# Tuning a minibinder against an Hpt domain-containing protein

The starting design is a 93-residue minibinder that rests against a mostly helical surface of its target, an Hpt domain-containing protein from an uncultured Eubacterium species.

Target sequence: MQIKEFYGVIGSDYQKVFARLCSNAIITKFVKAFLQDESYCNFISEYKKGNLEDAFRAVHMFKGLCLNLGFENLSQSSIEITKALRGGKNDVTPQMIEKLTKDYNFVVENIKNIDD

Starting binder sequence: QSLRERLSEEVIEAIQDMEGIIIIRKKKMLLVYLPLENGSNVELEIRFSPDGISVEIRITASDGSVNDPRLEELMRRARDAAASFAEKVRAAQ

Structure prediction before any mutation:
Amino acid sequence: MQIKEFYGVIGSDYQKVFARLCSNAIITKFVKAFLQDESYCNFISEYKKGNLEDAFRAVHMFKGLCLNLGFENLSQSSIEITKALRGGKNDVTPQMIEKLTKDYNFVVENIKNIDD
Amino acid sequence: QSLRERLSEEVIEAIQDMEGIIIIRKKKMLLVYLPLENGSNVELEIRFSPDGISVEIRITASDGSVNDPRLEELMRRARDAAASFAEKVRAAQ
Repeated sequence: MQIKEFYGVIGSDYQKVFARLCSNAIITKFVKAFLQDESYCNFISEYKKGNLEDAFRAVHMFKGLCLNLGFENLSQSSIEITKALRGGKNDVTPQMIEKLTKDYNFVVENIKNIDD
Repeated sequence: QSLRERLSEEVIEAIQDMEGIIIIRKKKMLLVYLPLENGSNVELEIRFSPDGISVEIRITASDGSVNDPRLEELMRRARDAAASFAEKVRAAQ
């Protein structure tokens, strides 16, 4: 599928992303490069270890990337966890982790279907 | 968490709010996209030394001139973050 179709499949607004980045080639390149980003895996690992400050930094960075690429559902999942960990608290629920992981996996699996 | 990983986080925190920036975090480096004021854009790598005290910034692609205040600001922020982190590492020895 083309990059515009990809954004439609993941429930995101391609036109907003294009207005910022102004290039299908750049958008496609960095959407594919998302597969190489380590912040999600770092978050999961640090959170499971109980390293909440490291987990917060990882998900905060992950949220920033998702917002800049315009991944709207995954951004919201990341924002909720970022808020739940901010300031040293831990209001994260298992359901929030499940939602983040579902949203992440859905984006990752659909990136693999981009032709360009 | 390694010193390289901690330095990487300091640099990301220093630059991630720049308008239009994209940062992909990899184990030893950042892959960065930055739109410039002059209407062009730049792609760069920011690599972190294993000892966690220095950064190397390398332009890997651009579609125009890289003489631009936004690139200068990015480089300043990244290097200032690395310098601040290096002082913390030295103070802990």

The binder's strands gather I22, I24, L31 and Y33 on a hydrophobic patch around target F30, while its E43 forms a salt bridge with target K29. Its first helix brings E9 and I12 to target M61, with E9 also pairing with target R57. Hydrogen bonds from the binder's backbone reach target D37, E38 and N68.

All structures and binding outcomes here are computed, not measured. Each variant is built on, and compared with, the best design so far, called the incumbent.

## 1. I23→P

Here is what I23→P does to this binder: it lowers predicted affinity. Binder I23, in the first strand, only grazes target D37 and L65, and proline does the same while also brushing N68. Proline lacks an amide hydrogen and restricts the backbone, so it may distort the strand.

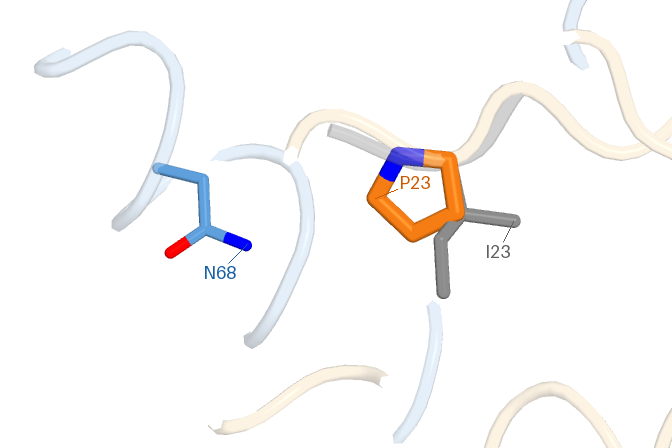
I23→P near target N68, with the old side chain gray, the new one orange and the target in blue. Only one of the repeated predictions is pictured each time, with dashes for its possible hydrogen bonds; the text counts only contacts that most of the models share.

## 2. K26→E

The K26→E variant is expected to bind far more weakly than the incumbent. This binder loop position trades its hydrogen bond to target Q36 for simple packing, and binder K27 loses its backbone hydrogen bond to target E38. A plausible cause is repulsion between the new glutamate and the target's acidic D37 and E38.

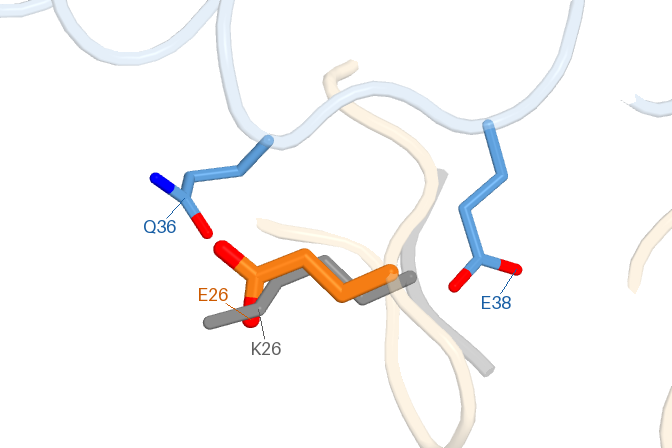
K26→E with target Q36 and E38.

## 3. I24→M

For I24→M, the computed verdict is destabilizing for binding. From the first strand, isoleucine nestles against target F30, A33, D37 and L65, whereas methionine lies against Q36 and D37. Contacts also shift at binder E9, I21 and I22. The longer, flexible side chain apparently fails to fit where the compact, branched one sits.

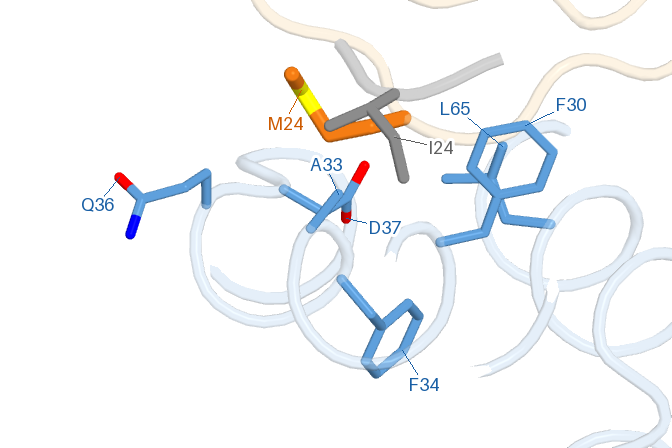
I24→M with target F30, A33, F34, Q36, D37 and L65.

## 4. Y33→F

Y33→F keeps predicted affinity about the same. Either ring, projecting from the binder's second strand, lies against target L21, I26 and F30, which suggests that the hydroxyl adds little. The incumbent retains tyrosine.

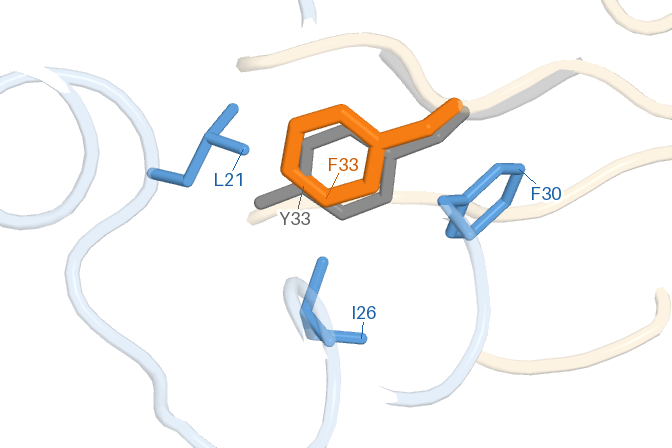
Y33→F with target L21, I26 and F30.

## 5. I22→N + Y33→L

The I22→N + Y33→L variant is predicted to show far weaker binding than the incumbent. Binder I22 ordinarily contacts target L21, F30 and L69, a surface overlapping the one under binder Y33. The variant cannot be placed reliably on the target, so its contacts are unknown. A polar amide on this oily patch and the loss of an aromatic ring could both hurt, but their effects cannot be separated.

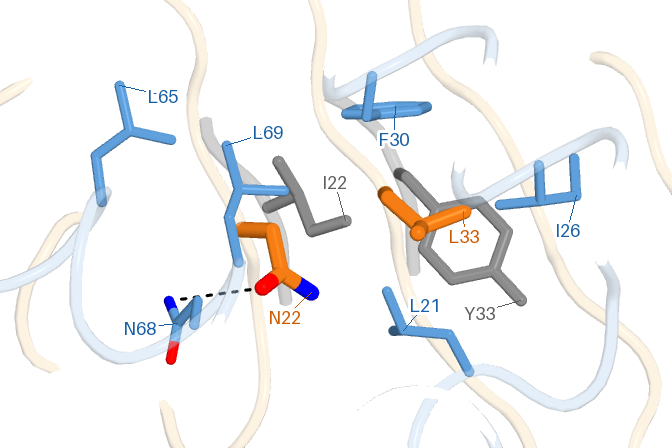
I22→N + Y33→L with target L21, I26, F30, L65, N68 and L69.

## 6. R25→Y

The modelled verdict on R25→Y is neutral for binding. This first-strand position hydrogen-bonds to target D37 and E38 through its backbone, which probably explains its tolerance. Tyrosine preserves those bonds and adds packing against E38 without evident benefit, so arginine stays.

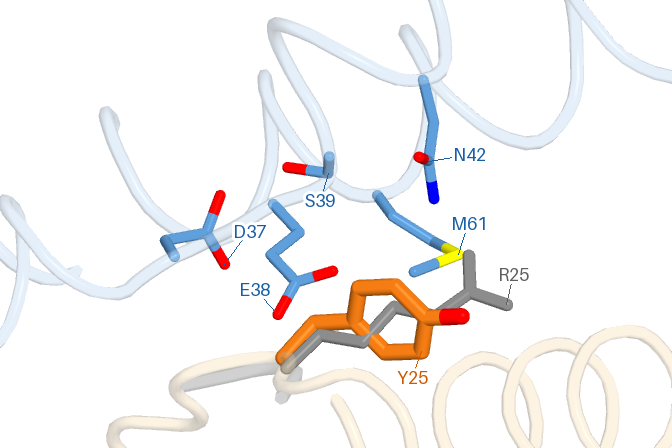
R25→Y with target D37, E38, S39, N42 and M61.

## 7. E43→D

E43→D lowers this binder's predicted affinity. Glutamate in the third strand rests against target K29 and F30 and forms a salt bridge with the lysine. Aspartate keeps the bridge and the F30 contact but no longer packs along K29, suggesting that side-chain length matters here.

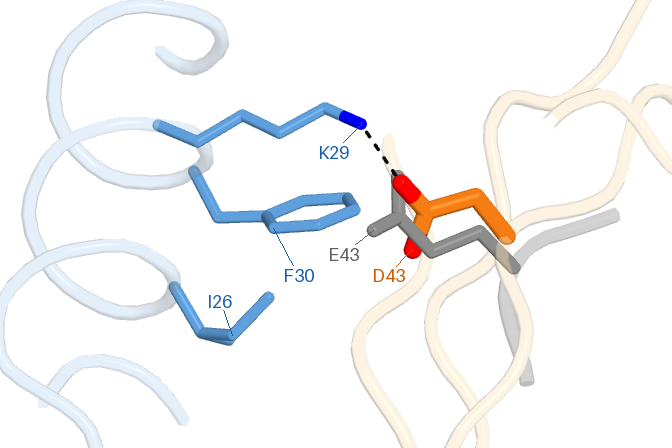
E43→D with target I26, K29 and F30.

## 8. R25→K + K27→S

The R25→K + K27→S variant is expected to bind on par with the incumbent. The binder's backbone hydrogen bonds survive, from position 25 to target D37 and E38 and from loop position 27 to E38. The new lysine also reaches target M61. Neither substitution is carried forward.

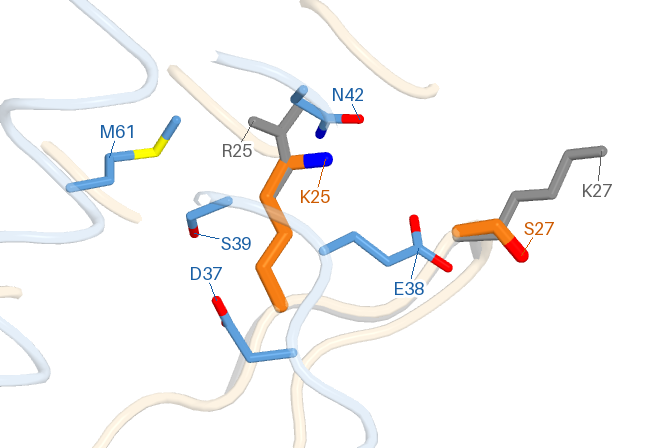
R25→K + K27→S with target D37, E38, S39, N42 and M61.

## 9. I24→S

For I24→S, the computed verdict is strongly destabilizing for binding. No trustworthy arrangement of the complex emerges, so serine's contacts cannot be read. Small and polar, it presumably cannot replace isoleucine against the target's nonpolar F30, A33 and L65. Taken with the methionine variant, this suggests a need for both hydrophobicity and shape.

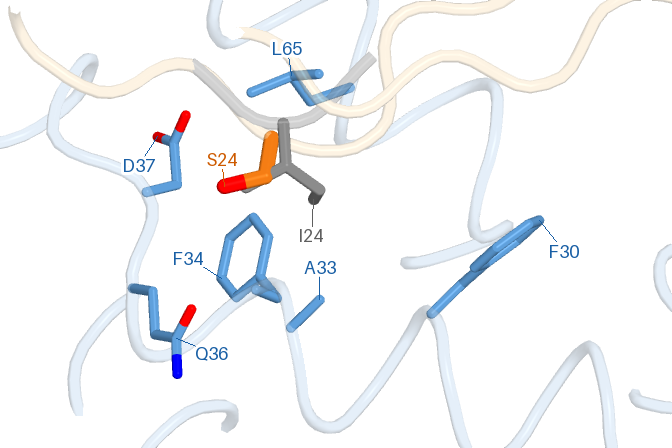
I24→S with target F30, A33, F34, Q36, D37 and L65.

## 10. I12→M + I23→S

Here is what I12→M + I23→S does: it lowers predicted affinity. Methionine in the first helix maintains the contact with target M61, and serine just skims target L65. Binder E13 even gains a salt bridge to target R57, and binder Y33 a hydrogen bond to the backbone of target L21. The contacts therefore do not explain the decline, and neither substitution can be blamed alone.

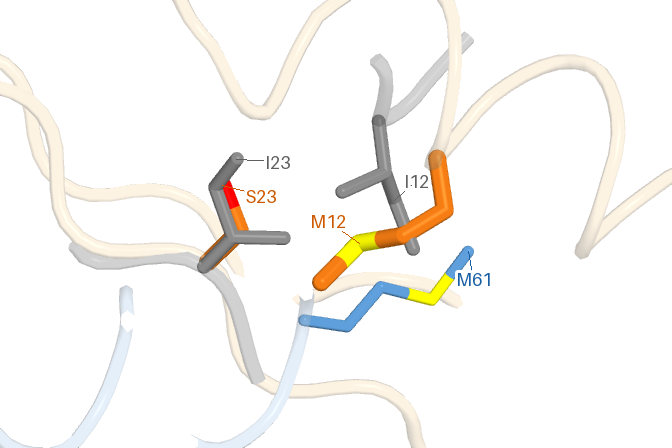
I12→M + I23→S with target M61.

## 11. K26→M + D63→N

The K26→M + D63→N variant is predicted to bind more strongly than the incumbent, and both substitutions are carried forward. Methionine lies against target Q36, where lysine made a hydrogen bond. Binder position 63, also in a loop, has no lasting target contact before or after. An uncharged residue may be cheaper to bury beside Q36, but neither substitution is tested alone, so the gain belongs to the pair.

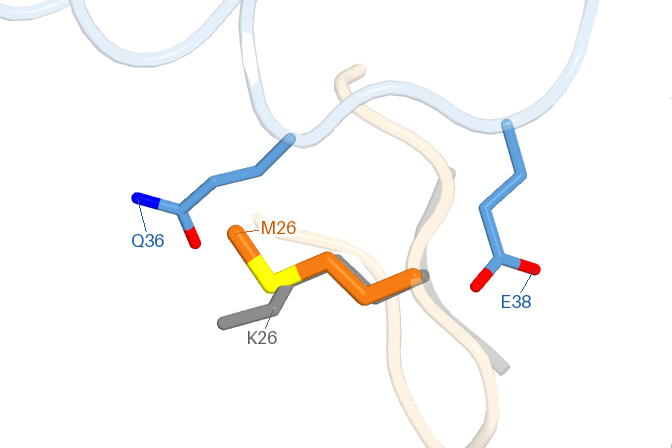
K26→M with target Q36 and E38.

## 12. E9→D + R25→L

The modelled verdict on E9→D + R25→L is strongly destabilizing for binding. Shortening binder E9 removes its salt bridge with target R57 and its packing against M61, leaving only a glancing contact with R57. Leucine preserves the backbone hydrogen bonds and meets target E38 and M61, and binder I23 now reaches M61 too. Since position 25 tolerates other side chains, the aspartate is the likelier cause, though this is unproven.

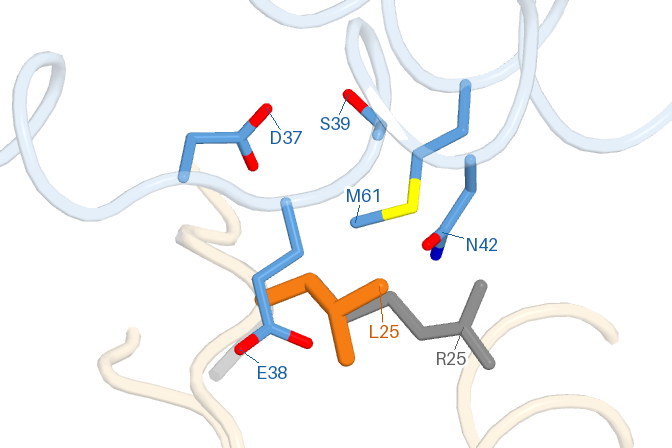
R25→L with target D37, E38, S39, N42 and M61.

## 13. E9→T

E9→T raises predicted affinity and joins the incumbent. Glutamate pairs with target R57 but also sits near the like charge of target D54. Threonine gives up the salt bridge while packing against target R57 and M61, and binder E13 gains contact with M61. The benefit may come from removing repulsion while preserving packing. Aspartate, by contrast, keeps the charge and loses the packing.

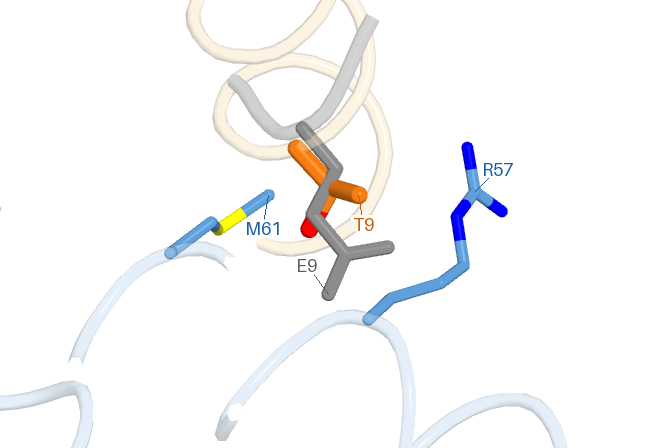
E9→T with target R57 and M61.

## 14. E43→Q

The E43→Q variant is expected to bind about as well as the incumbent, which keeps glutamate. Glutamine replaces the salt bridge to target K29 with a hydrogen bond and still contacts target F30. Set beside the aspartate result, this suggests that reach matters more than charge here.

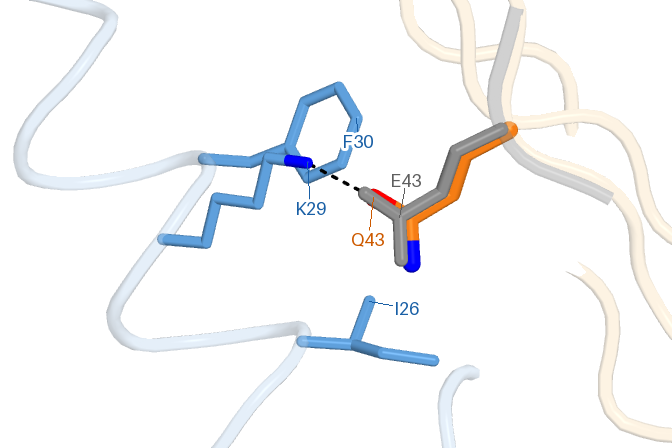
E43→Q with target I26, K29 and F30.

## 15. L74→F

For L74→F, the computed verdict is neutral for binding. Neither side chain makes a sustained target contact from this site in the binder's second helix, consistent with the lack of effect. Leucine remains.

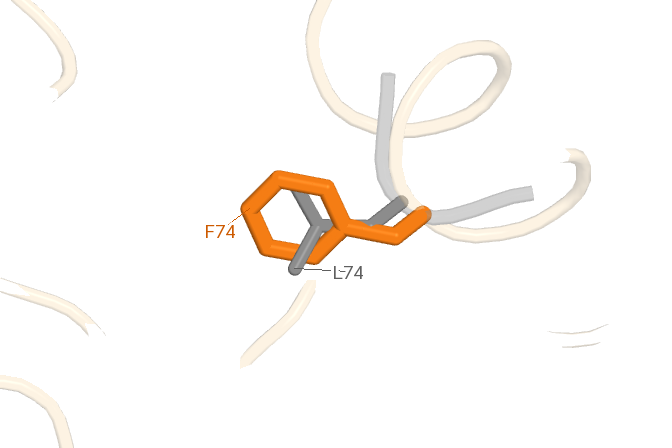
L74→F, with no target residue close enough to be drawn.

## 16. K27→R

K27→R leaves predicted affinity essentially unchanged and is not adopted. In the present incumbent, binder K27 scarcely reaches target E38, whereas arginine makes both a backbone hydrogen bond and a salt bridge to it. The cost of shedding water and ordering a flexible loop residue may offset these additions.

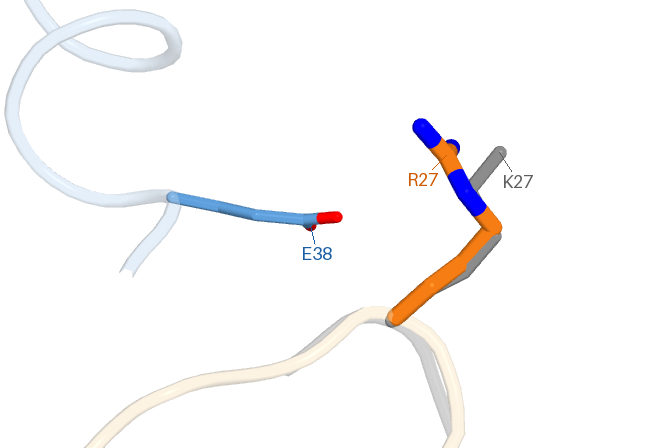
K27→R with target E38.

## The final design and what the target wants

The best design carries E9→T + K26→M + D63→N. It is predicted to bind far better than the starting design, and its interface is modelled with confidence.

Final binder sequence: QSLRERLSTEVIEAIQDMEGIIIIRMKKMLLVYLPLENGSNVELEIRFSPDGISVEIRITASNGSVNDPRLEELMRRARDAAASFAEKVRAAQ

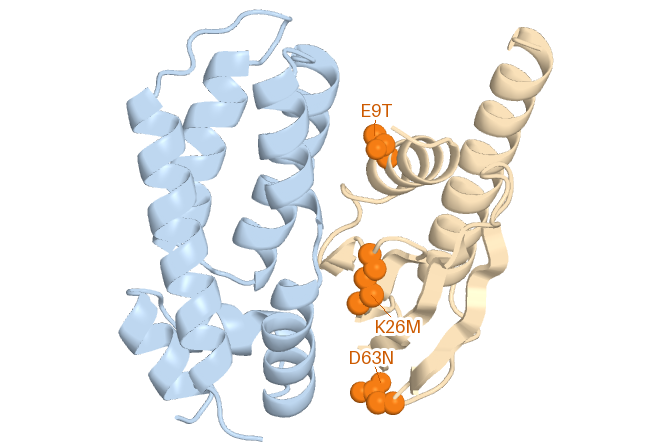
The final complex, with the target pale blue, the binder pale orange and side chains that differ from the start as orange spheres.

The predictions favor a hydrophobic cluster of binder I22, I24, L31 and Y33 around target F30. Position 24 does best with branched isoleucine, and position 33 accepts tyrosine or phenylalanine, while L31 is untested. Binder positions 21 and 25 supply backbone hydrogen bonds, and the side chain at 25 has room to vary.

Around that cluster, the predictions favor a small, uncharged threonine at binder position 9, beside target R57 and M61, with binder E10 and E13 providing the salt bridges to R57. Position 43 suits a polar side chain as long as glutamate or glutamine. Methionine at 26 is favored, at least alongside asparagine at 63.

They argue against proline at binder position 23, methionine or serine at 24, glutamate at 26 and aspartate at 43. Asparagine at 22 and aspartate at 9 are also suspect, though each is tested only in a pair. Extra contacts from positions 25 and 27 bring no predicted gain by themselves.